# Editing a minibinder against serine/arginine-rich splicing factor 11-like

The target is serine/arginine-rich splicing factor 11-like from Cyprininae, possibly a single domain of it.

Target sequence: MTSSTNVIQVTNVSPSSTAEQMRTLFGFIGTIDELRLFPPDDSPLPVTSRVCFVKFHEPESVGVSQHLTNTVFVDRALIVVPFAEDRPTCFPAVNCYPLSCVSI

Starting binder: GELEIIINVLKNIAESEKDSPSFDRKMKSFLRNIKKKLSKDEKKRVKKVLKKILKDNGVSEELRKEFIDILD

Modelled complex:
Amino acid sequence: MTSSTNVIQVTNVSPSSTAEQMRTLFGFIGTIDELRLFPPDDSPLPVTSRVCFVKFHEPESVGVSQHLTNTVFVDRALIVVPFAEDRPTCFPAVNCYPLSCVSI
Amino acid sequence: GELEIIINVLKNIAESEKDSPSFDRKMKSFLRNIKKKLSKDEKKRVKKVLKKILKDNGVSEELRKEFIDILD
Repeated sequence: MTSSTNVIQVTNVSPSSTAEQMRTLFGFIGTIDELRLFPPDDSPLPVTSRVCFVKFHEPESVGVSQHLTNTVFVDRALIVVPFAEDRPTCFPAVNCYPLSCVSI
Repeated sequence: GELEIIINVLKNIAESEKDSPSFDRKMKSFLRNIKKKLSKDEKKRVKKVLKKILKDNGVSEELRKEFIDILD
């Protein structure tokens, strides 16, 4: 199913990546309305990867950002997909991102 | 760094979307956004590479000029 969205999910993000690094990278793709990196930079949880959600101002930026898939950023290749959920309460909340990236 | 990533995105758009009805819109949207973030020297490098990318992918001369003019 294809639906219009302004949000991407970025997975396979290095645990060393910061929200600022992600904001700089995806800022070249389009204007960012919101960005969340999970778990946060200072999380005590042991993680093997992070997940970043980016809300772009323009929906066209979602399609452009998918071209970053397989781009090595920091130490591993990013996976960028549209995030099909349009519920506003999901974007800023922890329960809207896959918990598999935080579980060991 | 970031300039190499930008160039790769330009290549990917031109190679995978040149026959798409959204090609013009996506390329222009991306070019307008990077224009705001690139220095004058970086714009010159991107223009040169973009001309080659577009020509190699068979984009018409008229459309190539439109895209390059966005970076001016």

Nothing here is tested in the lab: all structures and all changes in binding are a model's predictions.

## 1. I5Y

What does I5Y, in the binder's first helix, do to the starting design?

Prediction: The modelled interaction stays about the same. I5 rests against the target's L25 and T71, and tyrosine keeps both while reaching target F73. Binder V9 also picks up target I29. The site seems to have room for a ring without rewarding it, and I5 stays.

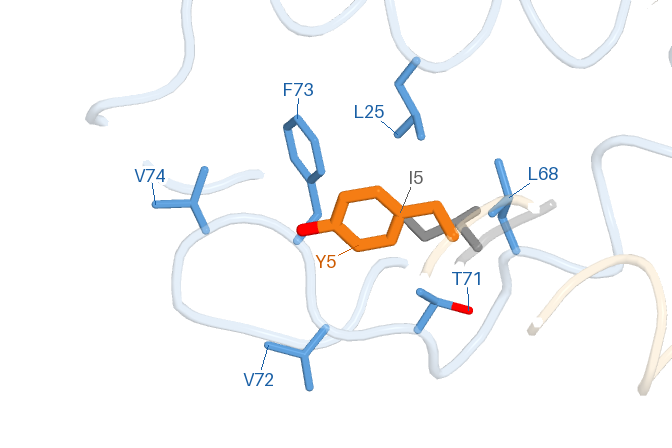
Binder edit I5Y near target L25, T71 and F73, with the old side chain in gray, the new one in orange and target residues in blue. Throughout, dashed lines are the polar contacts of just the one model drawn; the text goes by what most predictions agree on, which may be fewer bonds.

## 2. E2M

How does the binder fare with E2M, near the start of that helix?

Prediction: The modelled interaction gets stronger. E2 lies against target F28, whereas methionine touches both F28 and L25. Binder F30 also gains target F28, and binder N33 gains target I29. A flexible, nonpolar chain probably suits this greasy patch better than a carboxylate, which prefers to stay in water. This mutant becomes the best design so far.

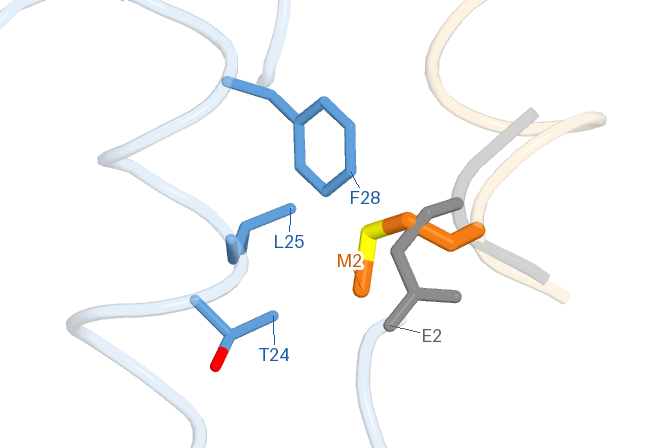
E2M beside target T24, L25 and F28.

## 3. I6F

With M2 in place, what follows from I6F, one turn along the helix?

Prediction: The modelled interaction becomes much weaker. Phenylalanine meets target F28, as isoleucine does, but the binder's second helix loses ground: N33 parts from target I29 and G30, and K37 from target G27. The rigid ring may be too bulky for this spot, nudging that helix out of place. I6 is kept.

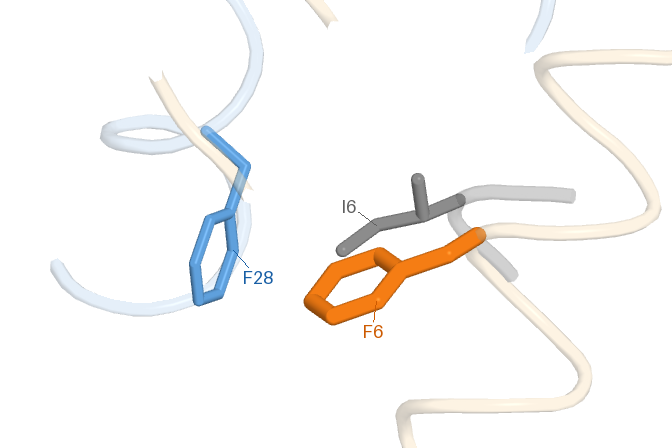
I6F next to target F28.

## 4. I13P, F30E and N33D

What happens when I13P in the first helix is combined with F30E and N33D in the second?

Prediction: The modelled interaction is far weaker, and the mutant cannot be placed reliably on the target. In the best design so far, I13 touches target H67, F30 covers target F28, I29 and V64, and N33 meets target I29 and G30. Proline tends to break helices, and the new acids would face a largely nonpolar surface. Any of these could do harm, and all three edits are dropped.

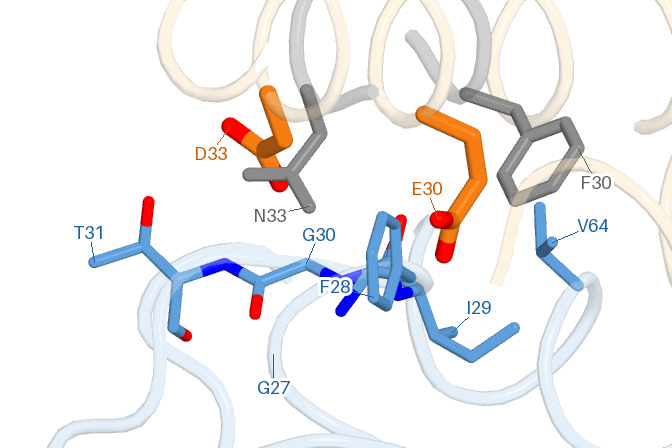
N33D and F30E, laid onto the earlier design's pose, near target F28, I29, G30 and V64.

## 5. I13L

Does I13L, a swap between isomers in the first helix, make a difference?

Prediction: It gives a stronger modelled interaction. Both side chains lean on target H67. Elsewhere, binder S29 gains a hydrogen bond to target E58, while binder N33 loses touch with target I29. Leucine branches farther from the backbone and favors helices more than isoleucine, so it may settle more comfortably, though the contacts alone do not settle the cause. L13 joins M2 in the best design so far.

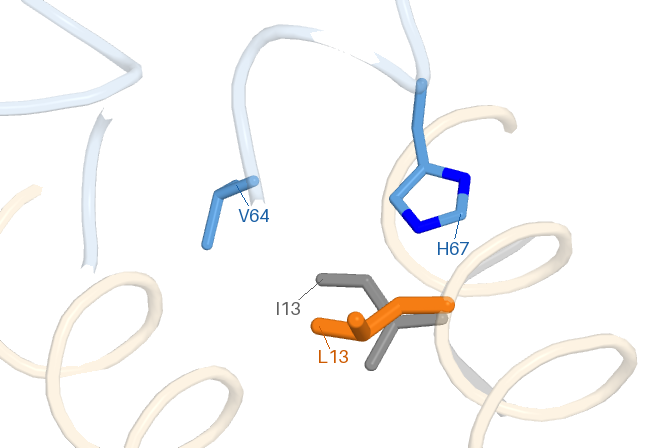
I13L with target V64 and H67.

## 6. N12D

What is the effect of N12D, which puts a negative charge next door?

Prediction: There is little change in the modelled interaction. N12 lies against target H67 and hydrogen-bonds to its backbone. Aspartate also touches H67 and forms a hydrogen bond with it. One small polar side chain appears to serve as well as the other, and N12 remains for now.

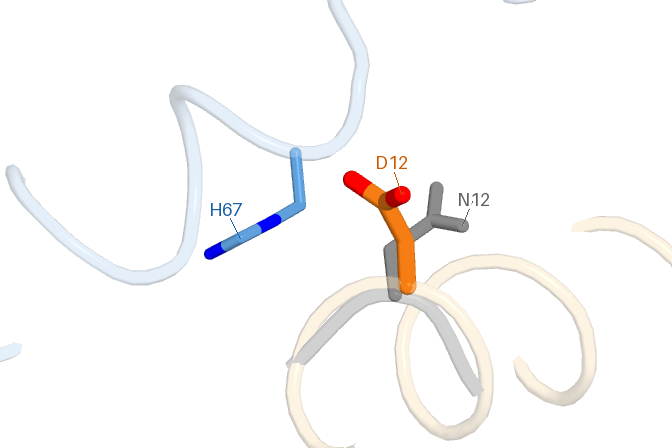
N12D facing target H67.

## 7. K36R

How does K36R, late in the binder's second helix, compare with the best design so far?

Prediction: The modelled interaction holds level. K36 has no lasting contact with the target, while arginine reaches a hydrogen bond with target T31. A bond at the rim may be worth little, since water competes for it and a long side chain must give up freedom to make it. The edit is not carried forward.

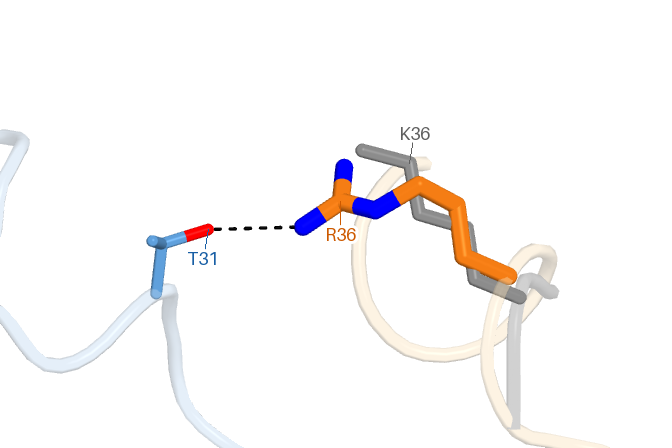
K36R and target T31.

## 8. L38I

What comes of L38I, in the loop after the second helix?

Prediction: The modelled interaction is essentially unchanged. L38 only grazes target F28, and isoleucine makes fuller contact with it. The binder already surrounds that ring with M2, I6, F30 and K37, so another neighbor may have little to add. L38 stays.

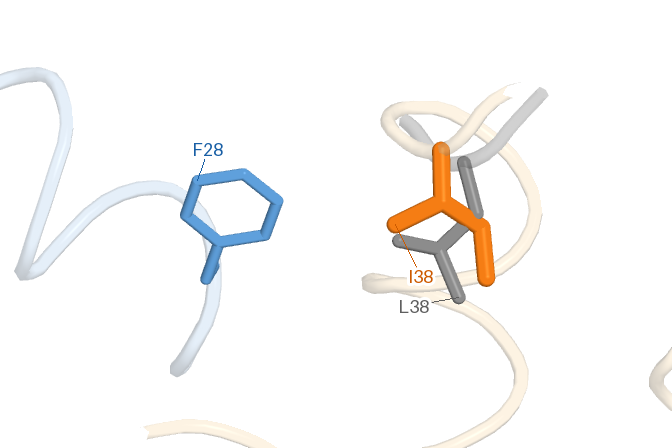
L38I close to target F28.

## 9. M2L, L13K and R25K

Where do M2L and L13K in the first helix, together with R25K in the second, leave the binder?

Prediction: They leave it with a much weaker modelled interaction and no dependable placement on the target. Beforehand, M2 touches target L25 and F28, L13 sits against target H67, and R25 forms a salt bridge with target E60. M2L keeps a nonpolar side chain and R25K keeps a positive charge, whereas L13K puts a charge in place of a nonpolar contact. That makes L13K a plausible suspect, but it is not tried alone. None of the edits is kept.

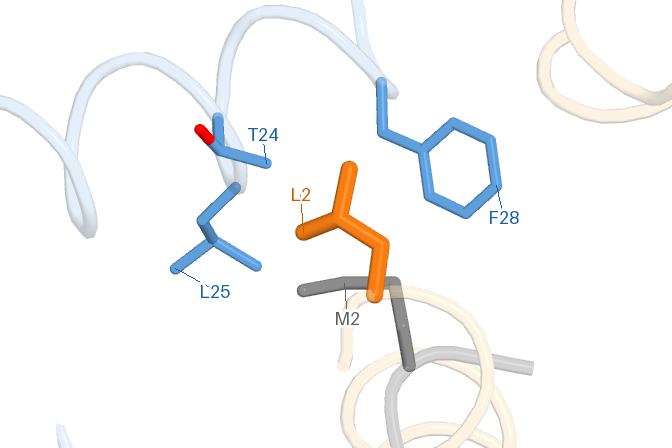
M2L near target T24, L25 and F28.

## 10. M2S, F30Y and K37Q

What if the binder takes M2S in the first helix, with F30Y and K37Q in the second?

Prediction: The modelled interaction weakens. Serine keeps methionine's contact with target F28 but no longer reaches L25. Y30 holds on to target I29 and V64 yet loses F28, which binder I34 also loses. Q37 still touches target F28 and hydrogen-bonds to the backbone of G27, a residue that lysine rests against. Thinner nonpolar cover over L25 and F28 could explain the decline, though the edits cannot be judged separately. The mutant is set aside.

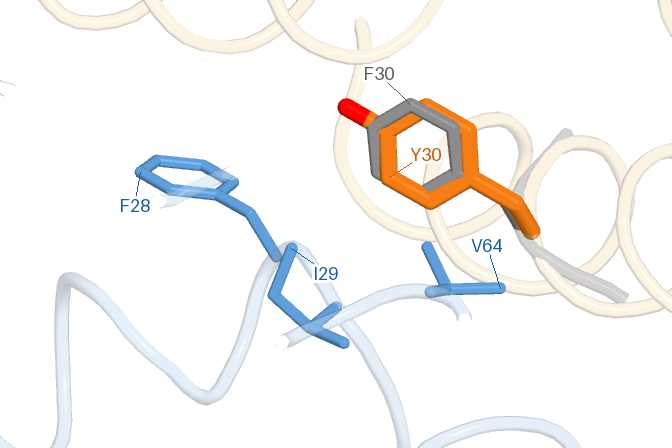
F30Y among target F28, I29 and V64.

## 11. G1S, N12D and N33T

How does the binder respond to G1S at its N-terminus, N12D in the first helix and N33T in the second?

Prediction: The modelled interaction grows stronger. Neither G1 nor S1 makes steady contact with the target, and D12 hydrogen-bonds to target H67 as it does in mutant 6. N33 hydrogen-bonds to the backbone of target G27 and F28 and touches G30; threonine gives up those bonds and nestles against F28, I29 and G30. Binder R25 also adds close contact with target E60.

N12D makes little difference alone, and threonine's methyl group may suit the nonpolar surface, but the gain can only be assigned to the set. All three edits enter the best design so far.

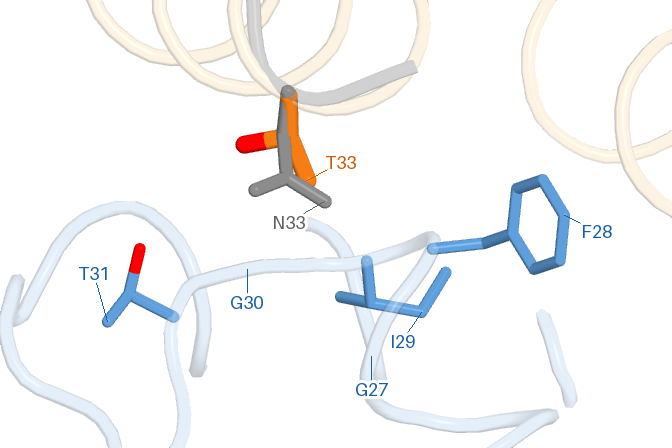
N33T alongside target G27, F28, I29 and G30.

## 12. I6R

What does I6R, a long charged side chain in the first helix, do to this design?

Prediction: A large drop in the strength of the modelled interaction follows. Arginine still touches target F28, but binder K26 loses target E60 and binder K37 loses target G27. As with I6F, the local contact survives while the second helix loses contacts. Both results suggest a tight space suited to a compact aliphatic residue, and here the charge may add to the cost. I6 is retained.

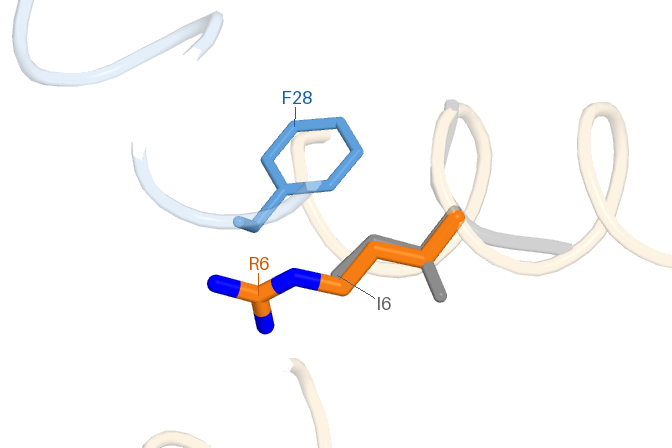
I6R beside target F28.

## 13. L13F

How does an aromatic ring do at binder position 13, with L13F?

Prediction: The modelled interaction gets weaker. Phenylalanine takes over leucine's contact with target H67, but binder K26 comes away from target V64. Although aromatic rings can stack with histidine, the extra bulk here may disturb the neighboring fit. L13 remains.

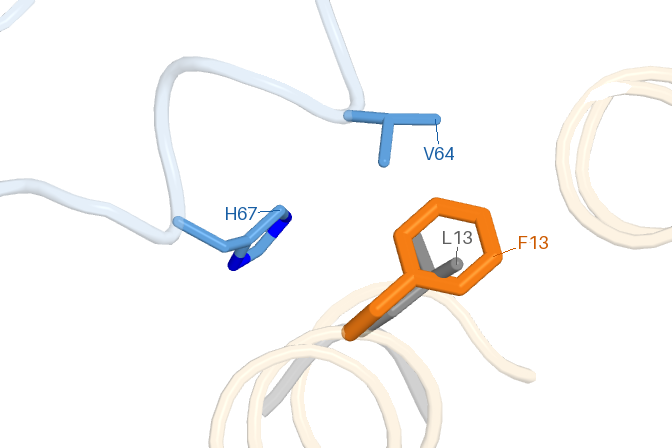
L13F near target V64 and H67.

## 14. D12T

What results from D12T, which removes a charge from the first helix?

Prediction: The strength of the modelled interaction hardly moves. Like aspartate, threonine touches target H67 and hydrogen-bonds to it. With asparagine, aspartate and threonine all performing alike, a negative charge seems unnecessary at this position. The best design so far keeps D12.

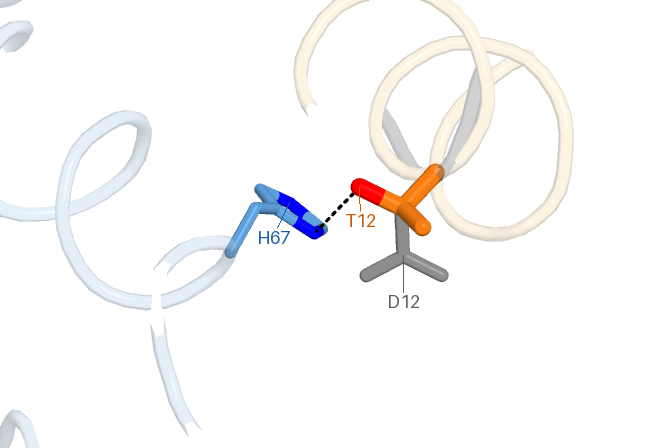
D12T against target H67.

## 15. L13W

What happens with tryptophan in the first helix, through L13W?

Prediction: The modelled interaction weakens sharply. Leucine sits against target H67, but the mutant has no trustworthy bound arrangement from which to read new contacts. The decline from leucine to phenylalanine to tryptophan suggests that space here is limited. The edit is discarded.

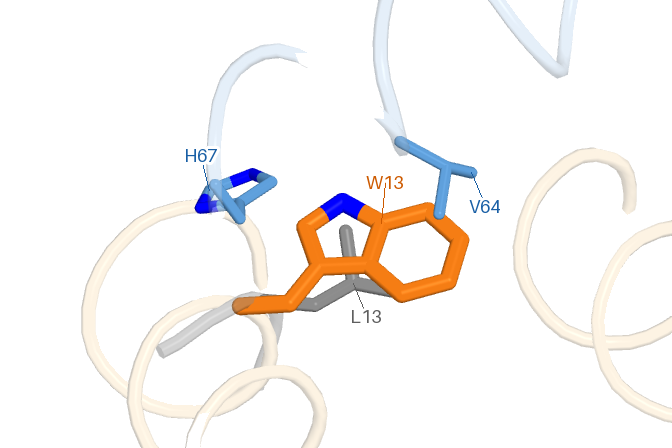
L13W, laid onto the earlier design's pose, with target V64 and H67.

## 16. S29V

Does S29V, in the middle of the second helix, shift the outcome?

Prediction: The modelled interaction comes out much the same. Serine hydrogen-bonds to target E58, in a loop. Valine cannot make that bond and instead rests against target E58 and E60, while binder V9 gains target I29. The new contacts may roughly offset the lost bond. S29 is kept.

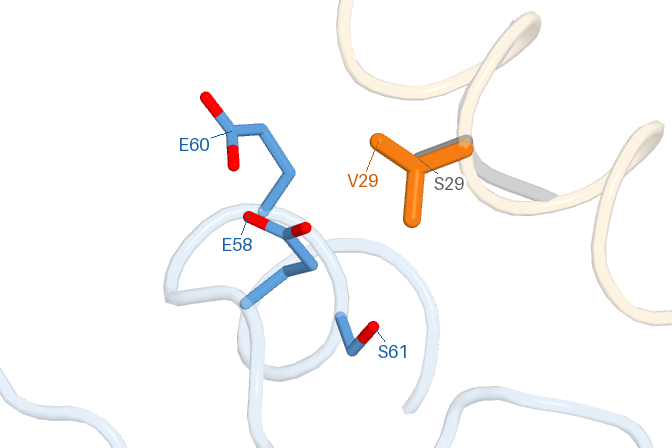
S29V by target E58, E60 and S61.

## 17. K26Y

How does the binder fare with K26Y, a turn earlier in the same helix?

Prediction: No clear change appears in the modelled interaction. Lysine lies along target E60 and V64, and tyrosine keeps both while extending to G63. Binder R25, however, loses some of its contact with target E60. The position seems to accept either a long chain or a ring across this target helix, and K26 stays.

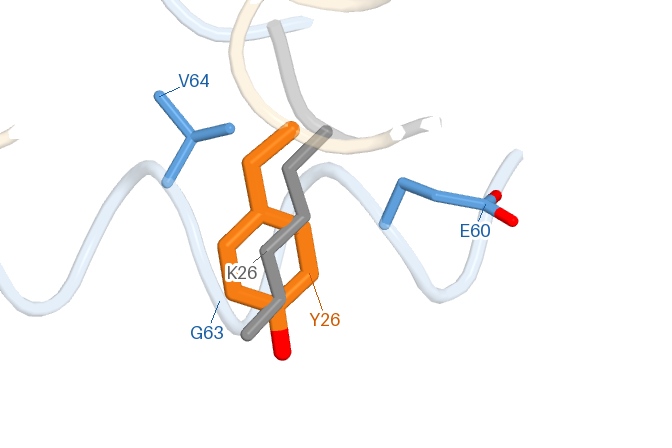
K26Y over target E60, G63 and V64.

## 18. T33F

What is the effect of T33F, a larger side chain in the second helix?

Prediction: The result is a weaker modelled interaction. Threonine touches target F28, I29 and G30. Phenylalanine keeps I29 and G30 and reaches T31 and E58, but leaves F28. Binder S29 also loses its hydrogen bond to target E58, and binder K26 loses target E60. The ring probably needs more room than threonine's niche offers, and unsettles its neighbors in finding it. T33 is retained.

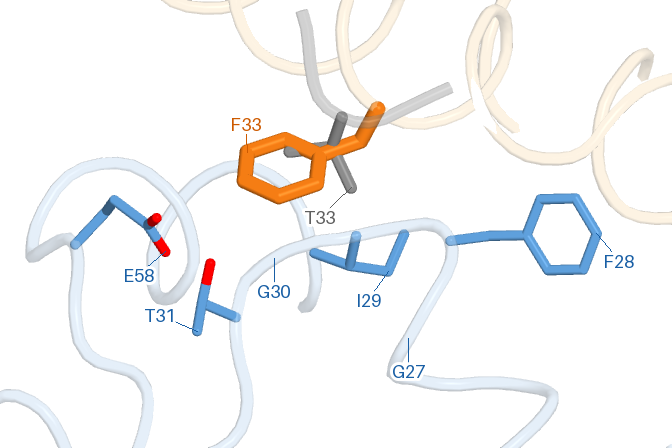
T33F amid target F28, I29, G30, T31 and E58.

## 19. F30D

What does F30D, also in the second helix, do on its own?

Prediction: The modelled interaction gets far weaker, and no convincing complex emerges. F30 spans target F28, I29 and V64, a hydrophobic patch at the heart of the interface. Aspartate would leave much of that patch uncovered and bring a charge to it, a likely reason for the loss. This agrees with mutant 4, which includes F30E. F30 is kept.

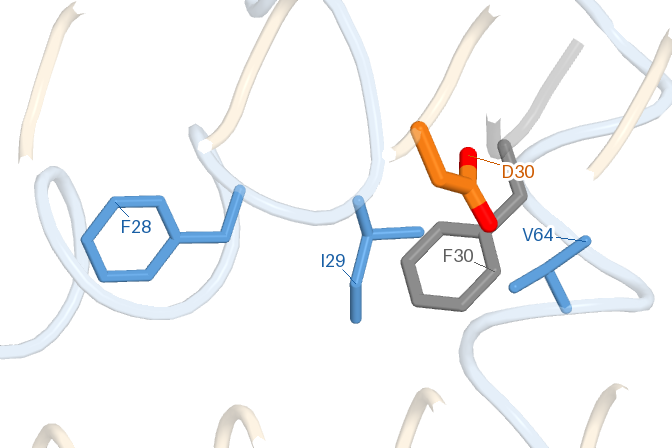
F30D with target F28, I29 and V64.

## The final design

The best design overall is mutant 11, which carries G1S, E2M, N12D, I13L and N33T. Its modelled interaction is much stronger than that of the starting binder, and its interface is predicted with confidence.

Final binder: SMLEIIINVLKDLAESEKDSPSFDRKMKSFLRTIKKKLSKDEKKRVKKVLKKILKDNGVSEELRKEFIDILD

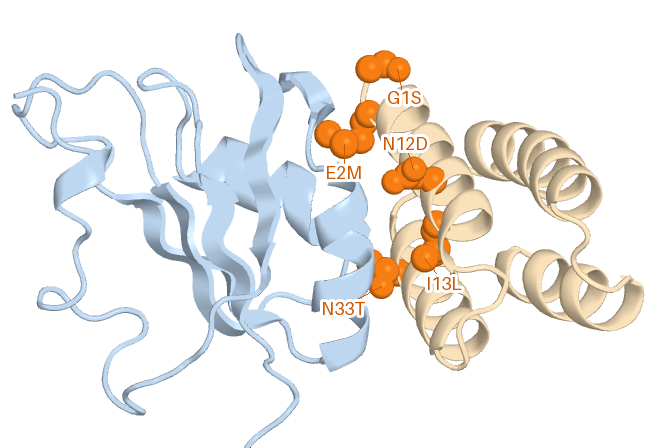
The whole final complex, with the target in pale blue, the binder in pale orange and the side chains that differ from the start as orange spheres.

## What this target wants from a binder

The predictions favor close nonpolar cover of target L25, F28, I29 and V64. On the binder, that means methionine over glutamate at position 2, a compact isoleucine at 6 and phenylalanine at 30. A small residue such as threonine suits position 33, while I34 and K37 complete the surroundings of target F28. Binder I5 and V9 extend the interface to target T71 and L68.

At target H67, the predictions favor leucine at binder position 13, flanked by hydrogen bonds from E17 and from a small polar residue at 12. Binder R25 supplies a salt bridge to target E60, though its worth is never tested alone. Binder positions 5, 26, 29, 36 and 38 tolerate the alternatives tried, with no predicted gain from the added contacts.

The edits to avoid, according to the predictions, are large rings at binder positions 6, 13 and 33, arginine at 6 and an acid at 30. Across this surface, they favor side chains that fit the available space and leave neighboring contacts intact.